Editing a nanobody against a Sel1 repeat protein

The target is a Sel1 repeat family protein from Pseudoxanthomonas winnipegensis, or possibly one domain of it.

Target sequence: MYDALGRELLADRPRPMCTNTMTTKLKKSVGPYERAEREMSQAKPSLEKAYSYLIEAQSNFDPRADYALATWYLHGRFVRRNVRKSIRLLKSACDGKVPEACFDIAVLYETGVGVKKNPRRAAIYYLKAALLGEKSAANEVARCLYYGIGFSKDVVQARVWRASMSK

Starting nanobody, numbered sequentially along the chain: QVQLQESGGGLVQPGGSLRLSCAASGTIFRINPMGWYRQAPGKERELVASITRRGNTNYAESVEGRFTISRDNVKNTLYLQMNSLKPEDTAMYYCRDRGELSWGQGTQVTVSS

Backbone model:
């Protein structure tokens, strides 16, 4: 039973495009993530309502909801602080191609906040963030290449990464 | 209940300068990357400048060399120094920490033509 469902979900189906840019402003309706944003923009926002909208968006596989919830758990916004849960949510959002989530994971591994410090893993997540378009990560990748953190030391590639920040 | 309060906008002549400020009420200001965004009428919001905990900055190509983002971690305040302003810089400007859902009211910058 699980094999058929798991195989069908993994083997023959294209990955969902969570950043489907045909949402390139062809907006017909406001989804639960956008409702959470709207609630939080009010003068007296209800964190409870926004949380409920984020949970709904998460059930619809919106990786932006995972990222938002991760920041709430990281800092204890509305919910009790839980850095382990924050990291799980950041990983899910990063797998959903949210560049900021990949960058934030890298910072947590580099600083050791809530996880054992792991500069090698941080470097890998900095690279993933940079490849997804997080411009701040390119400078971190260059630094990691320059000093051989998580990669073999490569000053030439470090220079290439710094130039890609371009300006 | 993190609240972001933008200020410092106004009407200015082309070539002029403004300094935007963003006061944050949260205590976690220093860990999160921070950014300034703008939205001109009829356009999408765009990232103007960002700054990381390590102090690394990034700028939109249209503002590179003219705008400077900075932060004061003691006052929990983000700044945007805007020099050599152009009519194309006219927009509502917003600050936020990354991952924050809400957009504050913003501060209007108008560069008269």
């Amino acid at each position: 039973m699980y094999d058929a469902l798991g195989r069908e979900l993994l083997a023959d189906r294209p990955r969902p495009m969570c950043t489907n840019t045909m949402t390139t402003k062809l907006k017909k309706s406001v989804g639960p993530y956008e409702r959470a944003e709207r609630e939080m923009s009010q003068a007296k926002p209800s964190l409870e309502k926004a949380y409920s909208y984020l949970i709904e968006a998460q059930s619809n596989f919106d990786p932006r909801a995972d990222y938002a919830l991760a920041t709430w758990y990281l800092h204890g916004r509305f919910v009790r602080r839980n850095v382990r849960k924050s990291i799980r949510l950041l990983k899910s959002a990063c797998d959903g191609k949210v560049p900021e989530a990949c960058f934030d994971i890298a910072v947590l591994y580099e600083t050791g906040v809530g996880v054992k410090k792991n500069p090698r893993r941080a470097a890998i997540y900095y690279l993933k963030a940079a490849l997804l378009g997080e411009k701040s990560a390119a400078n971190e990748v260059a630094r990691c290449l320059y000093y051989g953190i998580g990669f073999s030391k490569d000053v030439v590639q470090a220079r290439v990464w710094r130039a890609s920040m371009s300006k | 209940q993190v609240q972001l309060q933008e200020s410092g906008g106004g009407l200015v002549q082309p070539g002029g300068s403004l300094r935007l400020s963003c006061a944050a009420s949260g205590t976690i200001f220093r860990i999160n990357p921070m950014g300034w965004y703008r939205q001109a009428p009829g356009k999408e919001r765009e990232l103007v400048a960002s700054i990381t905990r390590r102090g690394n900055t990034n700028y939109a190509e249209s503002v590179e060399g003219r705008f400077t983002i900075s932060r004061d971690n003691v006052k929990n305040t983000l700044y945007l120094q805007m020099n050599s302003l152009k009519p194309e810089d006219t927009a509502m400007y917003y600050c936020r920490d990354r991952g924050e859902l809400s957009w504050g009211q913003g501060t209007q910058v108008t560069v008269s033509s």

All structures and outcomes here are computed predictions, and none has been checked in the lab.

The first variant combines R98->N and L101->N in CDR3, and computed binding drops sharply. In the starting nanobody, R98 forms salt bridges with target D104 and E134, while L101 rests against target M40, L54 and A68. With two asparagines, the nanobody cannot be placed reliably. A charge and a hydrophobic side chain disappear together, so this variant cannot separate their effects.

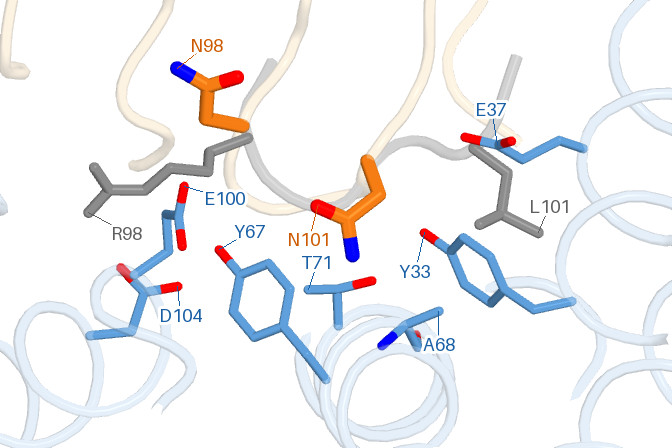
R98->N and L101->N laid onto the earlier pose near target A68 and D104, with old side chains gray, new ones orange and target residues blue. Each close-up shows one of several predicted models, with close polar atoms joined by dashes; the discussion ignores those that don't recur across predictions.

With E100->S, also in CDR3, predicted affinity increases greatly. The nanobody's glutamate has a salt bridge to target R77, whereas the serine has a backbone hydrogen bond with target W72. Elsewhere, nanobody R45 gains a hydrogen bond to target S41, and nanobody N56 loses one to target N139. A small, neutral residue may let the loop settle in a way that outweighs the lost ion pair. This becomes the parent sequence.

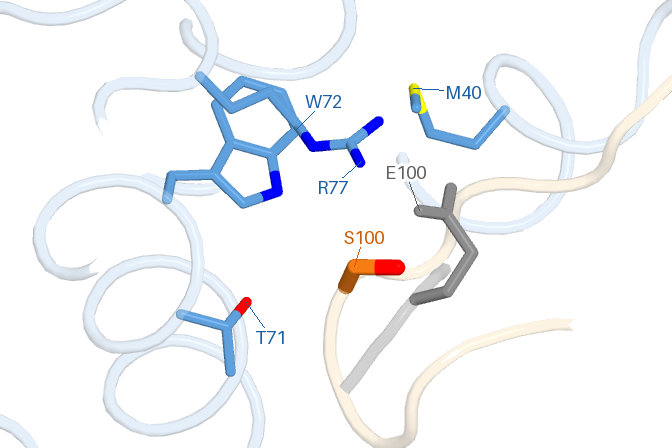
E100->S on the nanobody, with target M40, T71, W72 and R77.

Pairing D97->Q with S100->R is strongly disfavored by the calculation. Nanobody position 97 exchanges a marginal contact with target R77 for one with H75. The arginine lies against target Y67 and forms a salt bridge with target E100, but the W72 hydrogen bond goes, as does the one from nanobody N58 to target S136. The new ion pair apparently cannot compensate, though neither edit can be blamed alone.

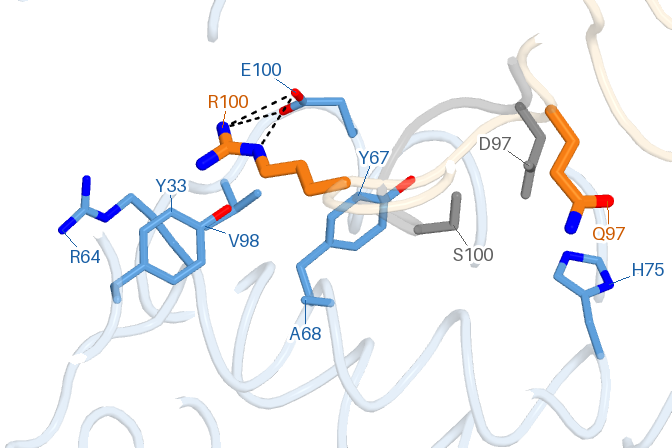
D97->Q and S100->R, with target Y67, H75 and E100.

The R98->F variant is expected to be a much weaker binder. It yields no trustworthy model of the complex. Phenylalanine keeps the bulk but cannot pair with target D104 and E134, which suggests that this acidic site needs more than a large side chain.

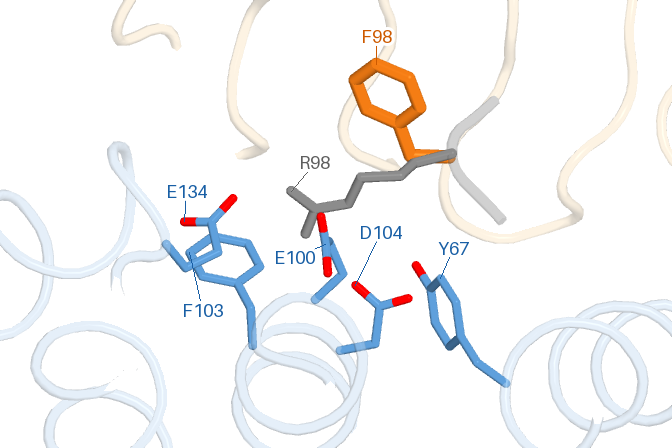
R98->F laid onto the earlier pose, near target F103, D104 and E134.

N58->K in CDR2 sends computed binding down. The asparagine's hydrogen bond to target S136 is lost, and the nanobody docks differently, with the lysine pairing with target E8. Because the whole pose changes, the loss is hard to assign to one contact.

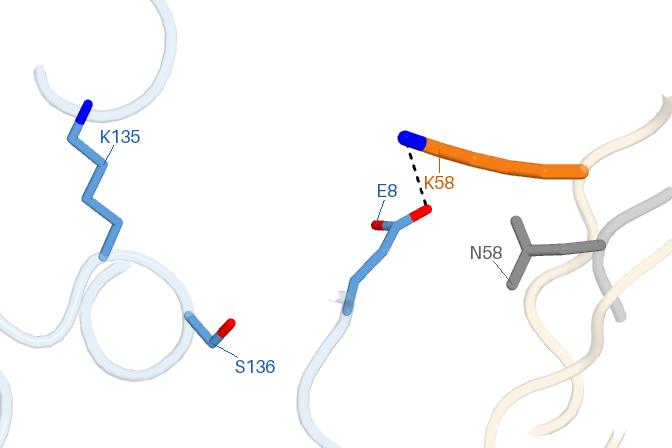
N58->K, with target E8, K135 and S136.

When L101->N is made alone, predicted affinity decreases steeply. In the parent sequence, the leucine nestles among target A36, M40, L54 and A68; the variant has no dependable placement. Asparagine is similar in size but polar, so the likely problem is an amide facing a hydrophobic patch.

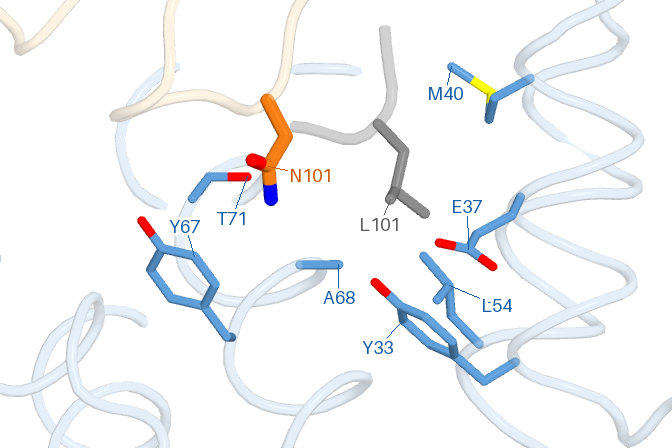
L101->N laid onto the earlier pose, near target M40, L54 and A68.

R54->N in CDR2 is heavily disfavored by the calculation. The arginine bridges to target E110 and E140 while lying against target R143, and the asparagine variant cannot be docked with confidence. Those salt bridges seem to be worth much more than relief from the neighboring positive charge.

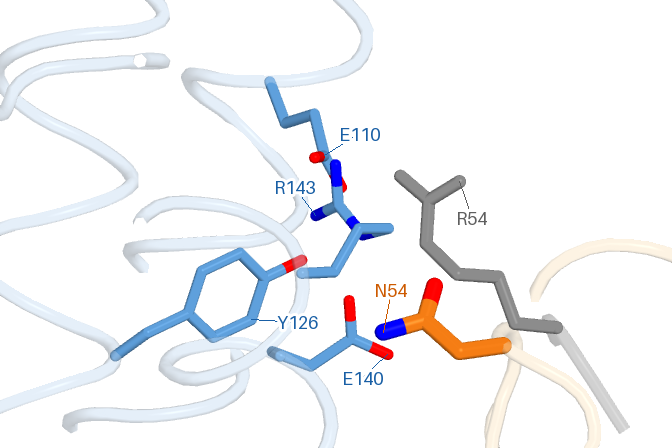
R54->N laid onto the earlier pose, near target E110, E140 and R143.

R53->H in CDR2 comes together with D97->P in CDR3, and computed binding goes up. The arginine has a salt bridge to target E110 and contact with T111. Histidine instead sits against target F103 and V107 and hydrogen bonds to E110 and Y126, a plausible fit for a polar ring on a mixed surface. Proline only grazes target H75, much as the aspartate grazes R77, but it could stiffen the loop. Nanobody I28 and R54 also gain packing against target L74 and E140, respectively. The credit cannot be divided, and both edits enter the parent sequence.

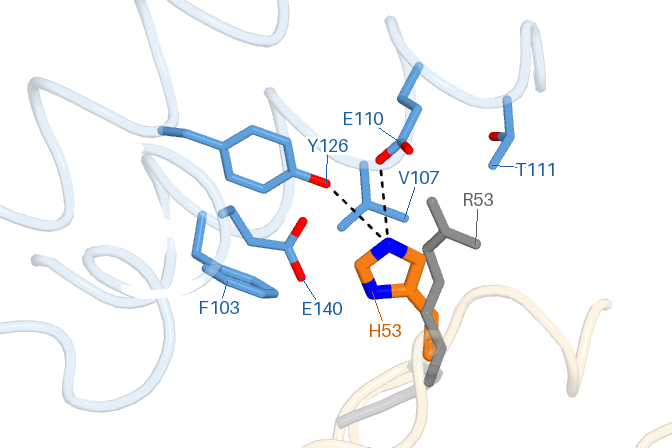
R53->H, with target F103, V107, E110 and Y126.

On this new parent sequence, N58->K leaves predicted affinity about the same. The lysine gives up the hydrogen bond to target S136 and merely brushes K135 and S136. Nanobody Q1, V2 and T27 pick up contacts with target F78, R77 and H75, while nanobody I28 loses target L74. These changes may cancel out, and the edit is not kept.

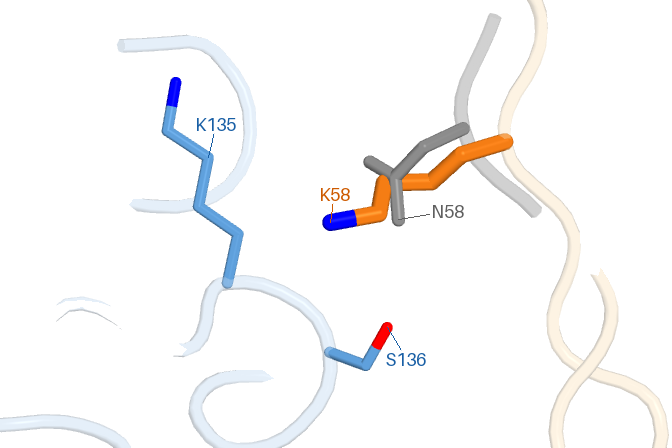
N58->K, with target K135 and S136.

With R98->Y, computed binding falls a long way. The salt bridges to target D104 and E134 give way to glancing contacts with target Y67, E100 and E134. The pose shifts, and nanobody I28, I31 and R45 lose contacts too. As with phenylalanine, a neutral ring appears to be a poor partner for these carboxylates.

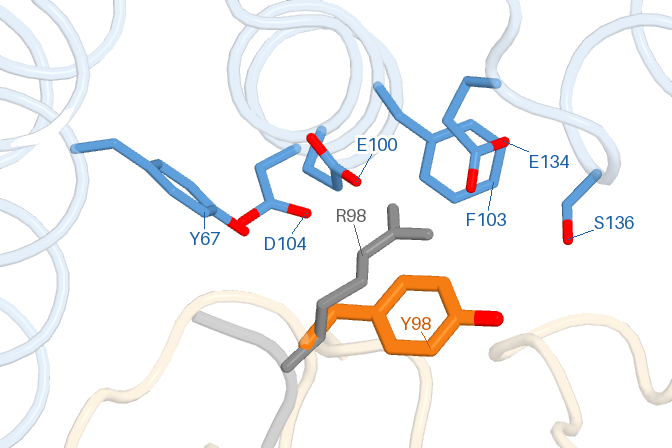
R98->Y, with target Y67, E100, D104 and E134.

A variant carrying N32->L in CDR1 along with N58->K is expected to be a weaker binder. Leucine contacts target L74, H75 and D104 but lacks the asparagine's hydrogen bond to H75, and the lysine again loses the one to target S136. Nanobody I31 and R45 also lose contacts with target T111 and S41. Since N58->K alone makes little difference on this parent sequence, the cost probably comes from the leucine or from the combination.

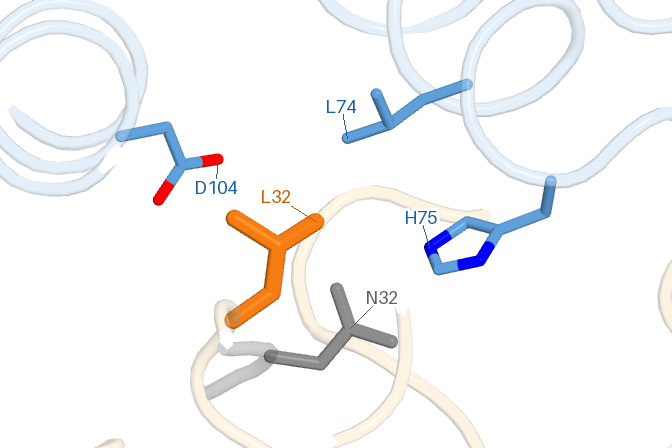
N32->L, with target L74, H75 and D104.

L101->R brings a large decrease in predicted affinity. Arginine makes a salt bridge to target E37 and a hydrogen bond to Y33, and still touches M40, but it abandons A36, L54 and A68. Nanobody H53 also loses its contacts with target F103 and Y126. New polar bonds seem unable to replace the leucine's hydrophobic fit.

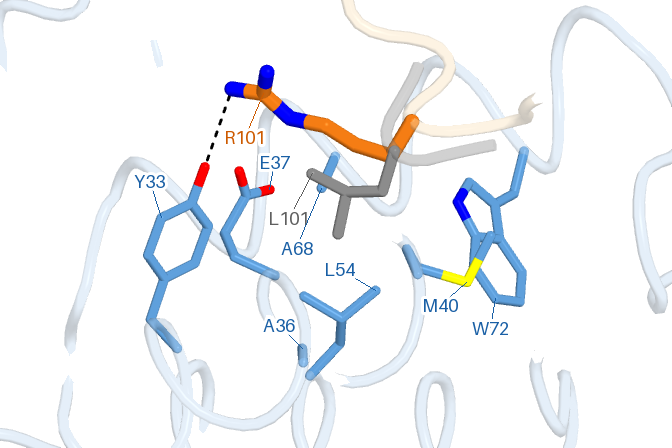
L101->R, with target Y33, E37, M40, L54 and A68.

After I28->L in CDR1, computed binding is essentially unchanged. The side chain keeps target L74 and trades H75 for R81, while nanobody R45 loses its hydrogen bond to target S41. Either isomer appears acceptable here, and the parent sequence keeps isoleucine.

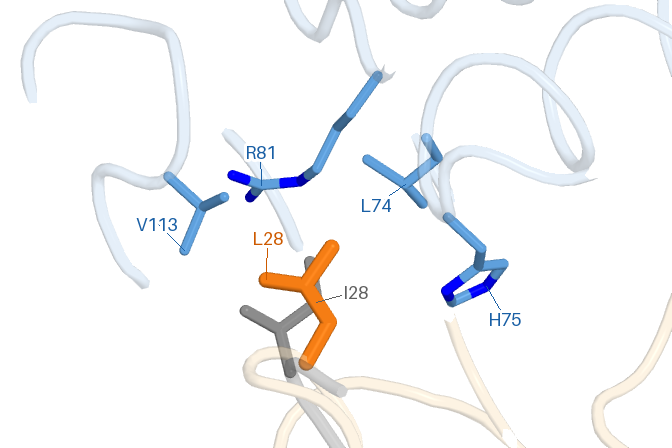
I28->L, with target L74, H75 and R81.

Combining R54->L with R98->K gives what is expected to be a far weaker binder. The two arginines reach target E110, E140, D104 and E134 between them, and without them the nanobody's placement is uncertain. Leucine cannot form salt bridges, while lysine keeps the charge but lacks arginine's broad hydrogen-bonding head. Losing R54 could account for the result by itself, so whether lysine can serve at position 98 remains open.

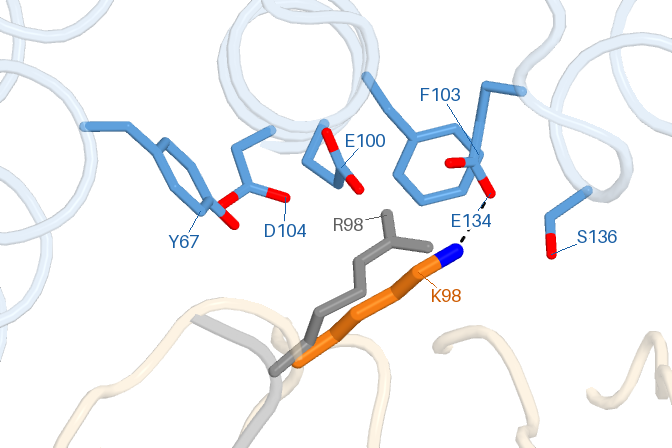
R98->K laid onto the earlier pose, near target E100, D104 and E134.

P33->T in CDR1 is favored by the calculation. Proline lies against target F103, which threonine only skims, and nanobody L101 gains contact with target Y33. The local contacts do not explain the improvement, although replacing proline may let the backbone adjust. The edit is kept.

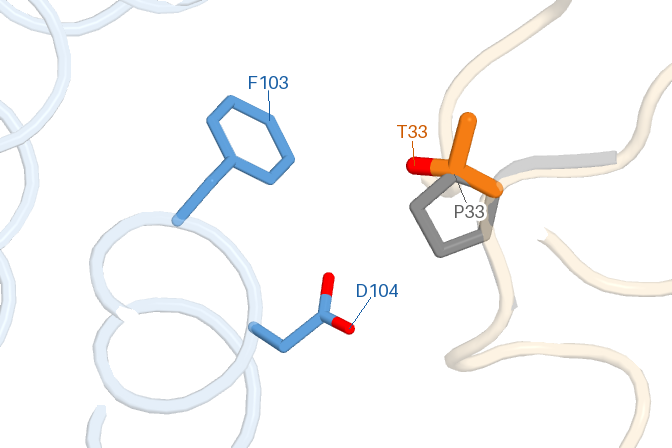
P33->T, with target F103 and D104.

The best design overall carries P33->T, R53->H, D97->P and E100->S. Its predicted affinity is far above that of the starting nanobody, and its interface is modelled with confidence.

Final sequence: QVQLQESGGGLVQPGGSLRLSCAASGTIFRINTMGWYRQAPGKERELVASITHRGNTNYAESVEGRFTISRDNVKNTLYLQMNSLKPEDTAMYYCRPRGSLSWGQGTQVTVSS

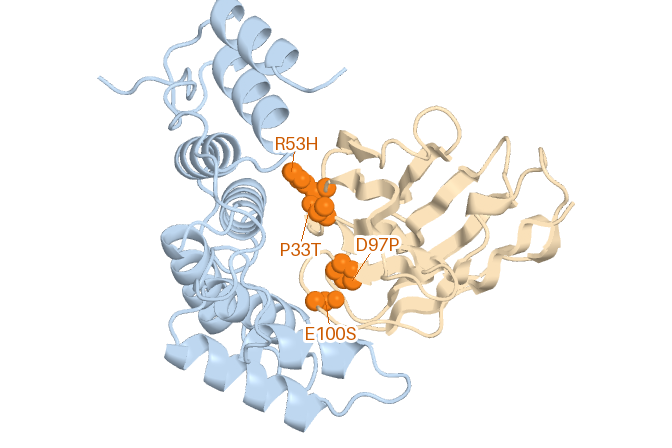
The whole final complex, with the target pale blue, the nanobody pale orange and the side chains that differ from the start as orange spheres.

Against this target, the predictions favor two arginines and a leucine as the nanobody's main anchors. R54 pairs with target E110 and E140, R98 pairs with target D104 and E134, and L101 fills the hydrophobic patch around target M40, L54 and A68. Around those anchors, they favor a small serine at nanobody position 100, whose backbone bonds to target W72, and threonine over proline at position 33. Histidine at 53, which both packs and hydrogen bonds, is favored in combination with proline at 97. Position 28 accepts isoleucine or leucine, while asparagines at 32 and 58 look like the safer choices. The edits to avoid are neutral replacements for either anchoring arginine and polar or charged side chains at 101. An added salt bridge is no guarantee of better computed binding, since several variants gain one and are still disfavored.